# Swapping side chains on a minibinder for an actinomycete glyoxalase-family protein

The target is a glyoxalase/bleomycin resistance protein/dioxygenase from Actinomycetes. Its site combines methionine-rich strands, neighboring loops and a C-terminal stretch containing a short helix. Two helices of a 69-residue minibinder lie against it.

Target sequence: MSRMIFVNLPVKDVTVSRAFFSGLGFEFNETFSDEHTASLVVSDLATVMLLEEARFKDFIRDEIADTSTSREALFALSADSKDDVDTLCDKALNSGGSAWMDPQDHGFMYGRSFLDPDNHVWEVMWMDPAVASGEQAPGEQAPS

Starting binder: MLSKKQQKKLKKLTKSLQKEQKYLFKEYKKARKKAKSKKDKERLSLYLMGDMWEAAKRYYRRKKEILKQ

The two are predicted to dock like this:
Amino acid sequence: MSRMIFVNLPVKDVTVSRAFFSGLGFEFNETFSDEHTASLVVSDLATVMLLEEARFKDFIRDEIADTSTSREALFALSADSKDDVDTLCDKALNSGGSAWMDPQDHGFMYGRSFLDPDNHVWEVMWMDPAVASGEQAPGEQAPS
Amino acid sequence: MLSKKQQKKLKKLTKSLQKEQKYLFKEYKKARKKAKSKKDKERLSLYLMGDMWEAAKRYYRRKKEILKQ
Repeated sequence: MSRMIFVNLPVKDVTVSRAFFSGLGFEFNETFSDEHTASLVVSDLATVMLLEEARFKDFIRDEIADTSTSREALFALSADSKDDVDTLCDKALNSGGSAWMDPQDHGFMYGRSFLDPDNHVWEVMWMDPAVASGEQAPGEQAPS
Repeated sequence: MLSKKQQKKLKKLTKSLQKEQKYLFKEYKKARKKAKSKKDKERLSLYLMGDMWEAAKRYYRRKKEILKQ
């Protein structure tokens, strides 16, 4: 797959969102960012455009989804290790985010999730490279 | 405290997850064997990761349902 994805997410305060995601170690594409928009770089092919609500409303004809009472999406990110999952999610919890789902440790796979300041759900998951390479079947290693 | 009925349901749920994981891995290995490039193998492993995560989330939700009974 060579297509890029640009996900537009409404945020109440882009300065708060910038501080949160910077605290997690993410970078922003400043060429495509301004006072009311932050271009959050997820990977070479995936960007999240964080738009203050007024700016986001310019692009829609409906109401912004109320994340305090409904669920619009789940955003899953891969991680390099179990430690990477914990580091990223712990930083989120310490930067104003909150927990969403209990940690899931299946040995060969480990995942956690958090809510960002605007109650968007982010999931962070790792799968053992030995399983990813085809070298080991799931469940050949003891869970940690 | 878990009832005997809850313990039975959780054991069955865990076995069902393990069976699903084995199936997903077997299908992945078949597809990986036919892949022509390193990039295609990497793409297939990402699909496997996504499928395994979806299975883990379904397991989590059903586990929570059982614990509430």

All structures and binding changes here come from computer predictions, with nothing measured at the bench. Each mutant is built on the baseline, the best design so far. Swaps come in pairs, so individual effects are inferred. Below, residues numbered up to 69 are the binder's, and higher numbers are the target's.

## 1. R32K and A56I

R32, in helix 1, hydrogen-bonds to the target's S133 backbone. A56, in helix 2, only grazes Q104 and H106. The calculation favors this mutant, which becomes the baseline. K32 bonds to the A132 backbone instead, while I56 packs against Q104, H106 and M109, plausibly filling space that alanine left empty.

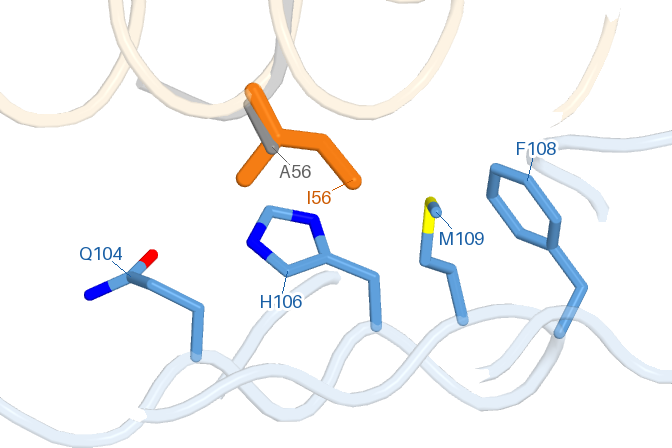
A56I beside Q104, H106, F108 and M109, with the old side chain gray, the new one orange and target residues blue. Here and below, any dashes link polar atoms that lie close in one sampled model; the description keeps to bonds found in a majority of the models.

## 2. F25Y and W53Y

F25, in helix 1, rests on V131 and P138. W53, in helix 2, lies across the strands at M109, G111 and M125 and hydrogen-bonds to E123. The modelled interaction gets much weaker, and no reliable pose emerges. Tyrosine may be unable to match tryptophan's broad surface and bonding geometry.

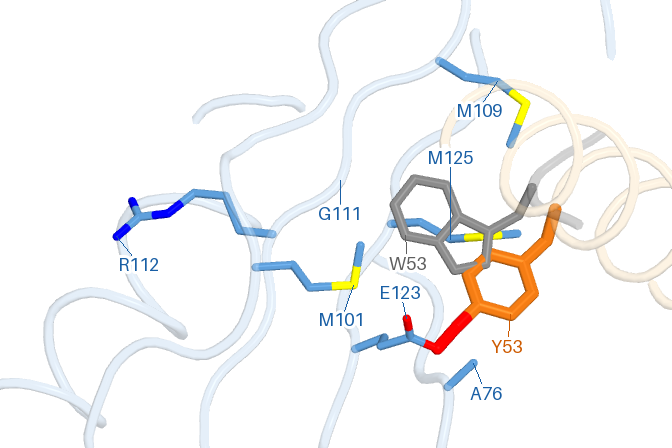
W53Y with the target's M101, M109, G111, E123 and M125.

## 3. K22R and F25W

K22 has no lasting target contact, and F25 sits one turn along, on V131 and P138. The modelled interaction strengthens, and both swaps are kept. R22 reaches A137. W25 extends the packing to G134, Q136 and A137 and hydrogen-bonds to the V131 backbone, something phenylalanine's ring cannot do.

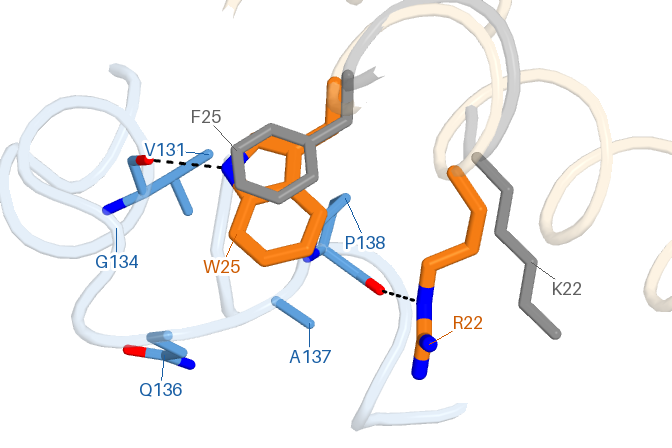
F25W and K22R near V131, G134, Q136, A137 and P138.

## 4. T14I and M52W

T14 touches P143 at the target's tail, while M52 nestles among F108, M109 and P138. This pair is strongly disfavored by the calculation. With no dependable pose to inspect, one guess is that rigid tryptophan overfills a space that flexible methionine fits.

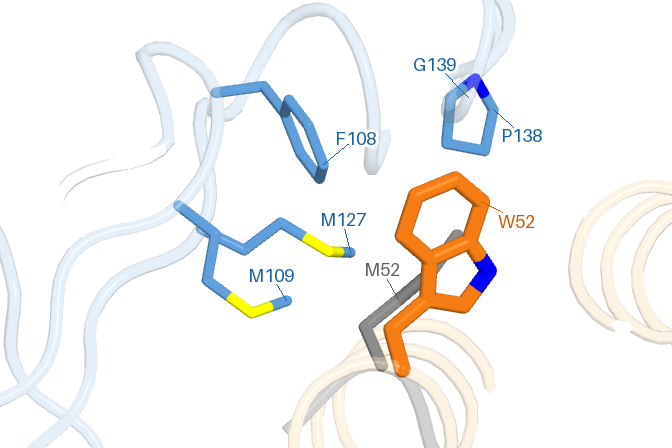
M52W among F108, M109, M127 and P138.

## 5. L17Y and L48R

L17 brushes H106, and L48 packs against M127. The modelled interaction comes out weaker. Y17 gains a hydrogen bond to H106, but R48 hardly reaches M127, and W25 loses its bond to V131. A charge beside this greasy patch may cost more than the tyrosine adds.

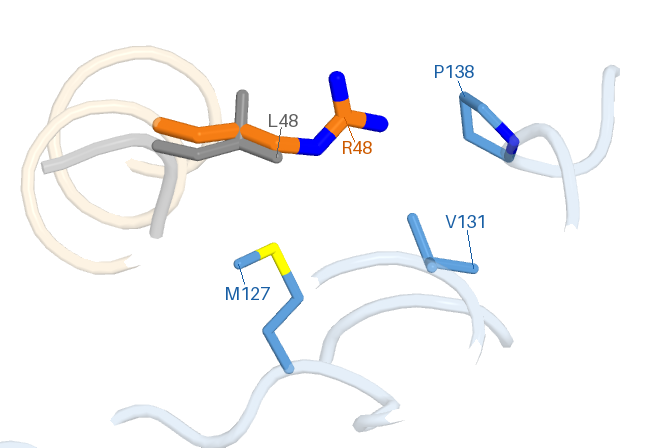
L48R next to M127, V131 and P138.

## 6. M49R and Y60F

M49 spans S78, M125 and M127. Y60 lies on the M101–Q104 loop, hydrogen-bonding to the D102 backbone. The calculation heavily disfavors the mutant. R49 retains only M127, and F60 keeps its packing but lacks the bonding hydroxyl. Either loss could matter.

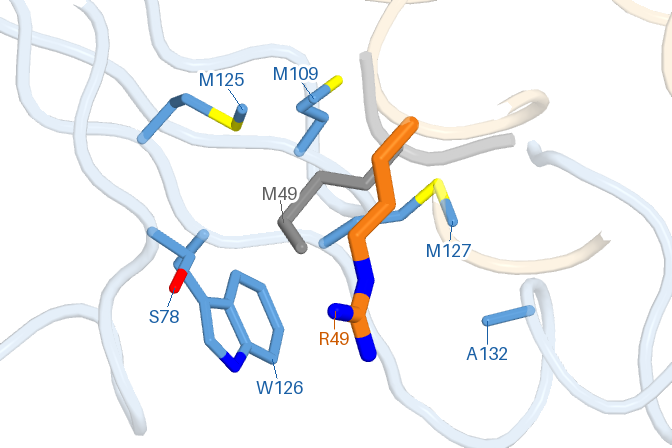
M49R with S78, M109, M125 and M127.

## 7. Y28M and S45G

Y28 packs on A132 and hydrogen-bonds to its backbone, while S45 just skims M127 and A132. The modelled interaction gets stronger, making this the new baseline. M28 keeps the packing without the bond, and G45 remains marginal. Elsewhere, W25 adds a bond to the Q136 backbone, K29 meets G134 and M52 reaches M127. Smaller side chains may let the helices settle closer.

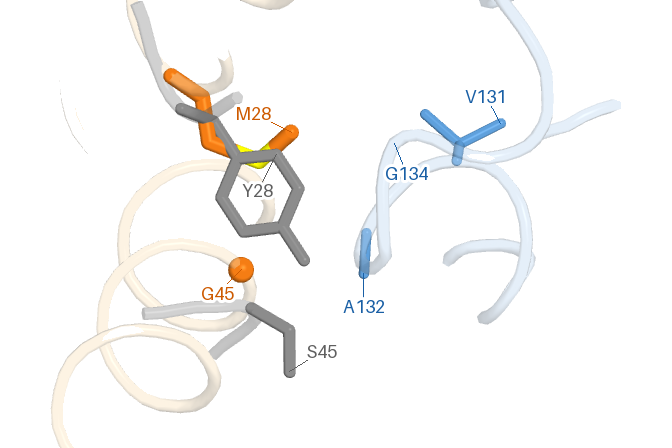
Y28M and S45G near V131, A132 and G134.

## 8. M28W and W53N

M28 leans on A132, and W53 covers the strands while bonding to E123. The calculation disfavors this mutant by a wide margin and finds no trustworthy pose. Asparagine probably leaves much of the hydrophobic surface uncovered, though added bulk at 28 could also hurt.

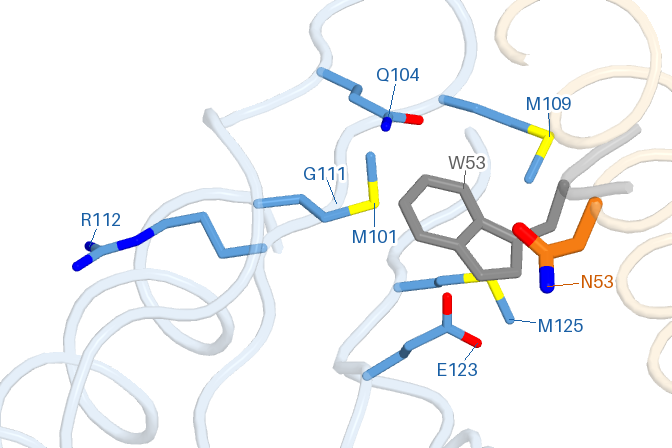
W53N facing M101, M109, G111, E123 and M125.

## 9. L48M and I56K

L48 contacts M127, and I56 sits against Q104, H106 and M109. The modelled interaction weakens sharply. Both replacements keep those partners, but M49 loses S78, W53 loses M101, and the binder's E54 ends up near the like-charged E123. Lysine's charge may sit poorly here and shift helix 2.

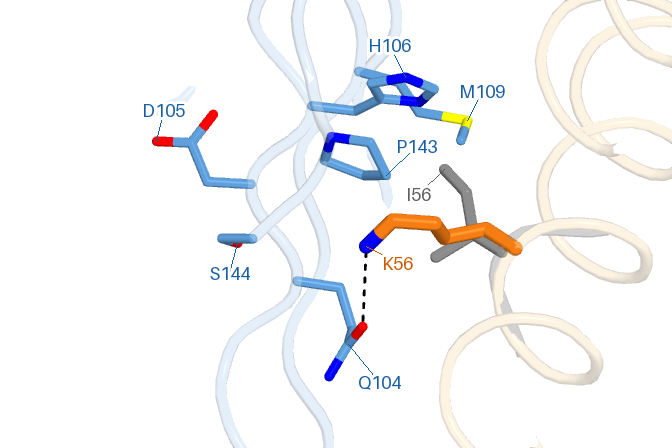
I56K beside Q104, H106, M109 and P143.

## 10. Q18E and M49V

Q18 hydrogen-bonds to the E140 backbone, and M49 stretches over S78, M125 and M127. This mutant is disfavored by the calculation. E18 makes no stable contact, perhaps because it cannot donate a hydrogen bond and faces an acidic neighbor. V49 keeps both methionines but falls short of S78.

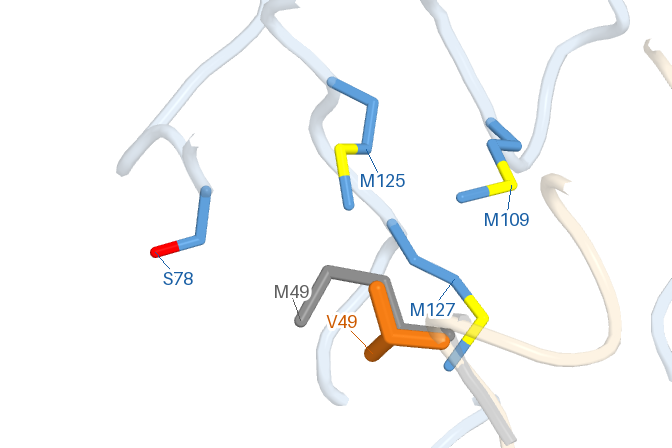
M49V with S78, M109, M125 and M127.

## 11. R22E and K57Y

R22 now only grazes P138. K57 packs on M101 and forms a salt bridge with E123. A much weaker modelled interaction results. E22 remains peripheral, Y57 finds no steady partner, and the K64–D102 salt bridge also disappears. Losing these charge pairs is the likely cause.

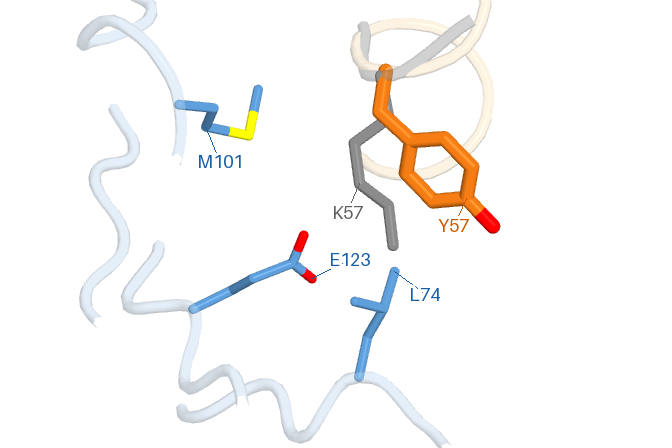
K57Y near L74, M101 and E123.

## 12. R22W and M52Q

R22 sits at the edge of P138, while M52 touches F108, M109, M127 and P138. The modelled interaction is essentially unchanged, so the baseline stays. W22 spreads along the tail from A137 to P143, bonding to the Q141 backbone, while Q52 gives up M109 and P138. Gain and loss may cancel, or neither may matter much.

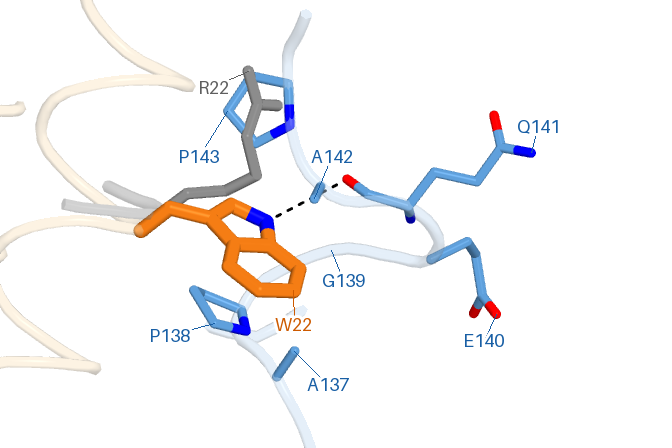
R22W along the target's tail, A137 to P143.

## 13. W25Y and W53N

W25 bonds to the V131 and Q136 backbones, and W53 packs on the strands and bonds to E123. The calculation strongly disfavors replacing both, leaving no credible pose. Each helix loses a broad ring, which probably removes too much packing.

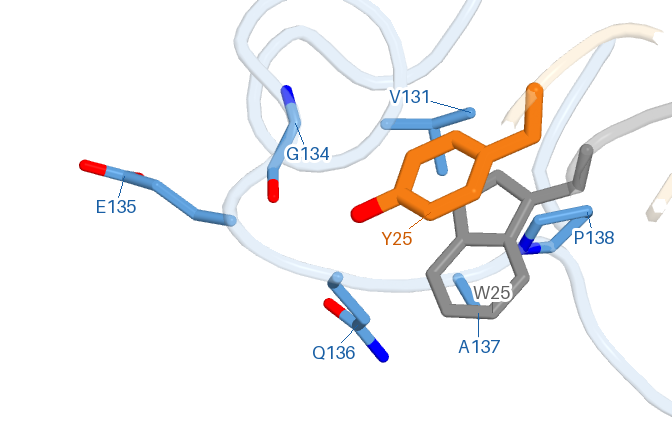
W25Y near V131, G134, Q136, A137 and P138.

## 14. G45N and M52K

G45 hardly contacts M127 and A132, whereas M52 fits among F108, M109, M127 and P138. Here the modelled interaction becomes far weaker. N45 presses on A132, K52 loses F108 and M109, and W25 drops its Q136 bond. Crowding at 45 or a buried charge at 52 could be responsible.

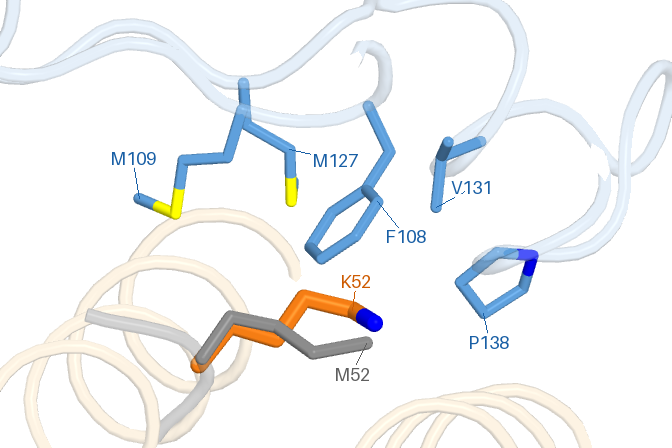
M52K among F108, M109, M127, V131 and P138.

## 15. M28K and K64A

M28 packs against A132, and K64, far along helix 2, pairs with D102. The pair is heavily disfavored by the calculation. Neither new residue holds a target contact, suggesting that the interface loosens at both ends.

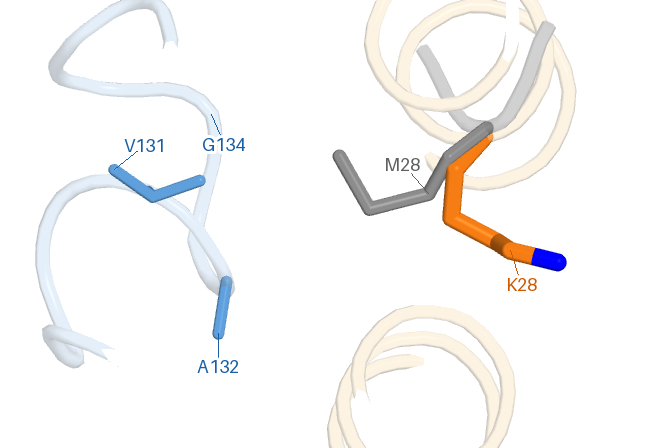
M28K near V131, A132 and G134.

## 16. W25Y and G45Y

W25 lies along the target from V131 to P138, and G45 sits just off M127 and A132. The modelled interaction gets considerably weaker. Y45 gains packing and a bond to the M127 backbone, but Y25 lacks tryptophan's backbone bonds, and K29 leaves G134. The new bulk at 45 may also prop the helices away.

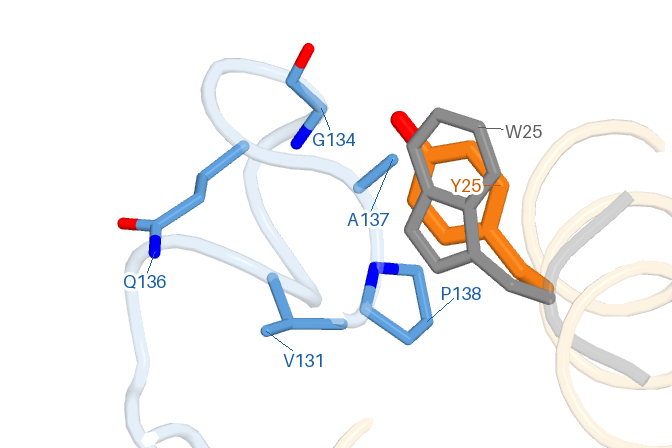
W25Y with V131, G134, Q136, A137 and P138.

## What this target wants

The best design is mutant 7, carrying K22R, F25W, Y28M, R32K, S45G and A56I. The calculation favors it far above the start and predicts its interface with confidence.

Final binder: MLSKKQQKKLKKLTKSLQKEQRYLWKEMKKAKKKAKSKKDKERLGLYLMGDMWEAIKRYYRRKKEILKQ

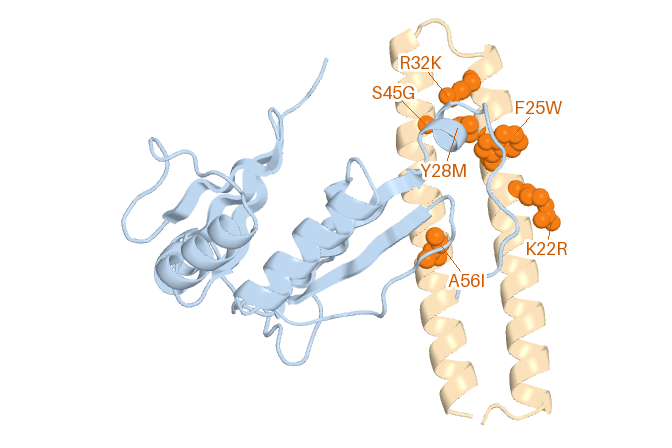
The final complex, with the target pale blue, the binder pale orange and the changed side chains as orange spheres.

The predictions favor a tryptophan on each helix: W25 against the V131–P138 stretch, and W53 across the strands, bonded to E123. Around them they favor nonpolar packing from M28, L48, M49, M52 and I56, with little bulk at 45. Toward the rim, they favor lysines at 57 and 64 opposite E123 and D102, and hydrogen-bond donors at 18, 32 and 60 facing the target's backbone.

Because swaps came in pairs, the warnings are tentative. The predictions argue against replacing either tryptophan, removing the salt bridges, or putting charge at 28, 48, 49, 52 or 56. Position 52 may accept neutral glutamine, at least alongside W22, and extra contacts elsewhere do not by themselves ensure a stronger modelled interaction.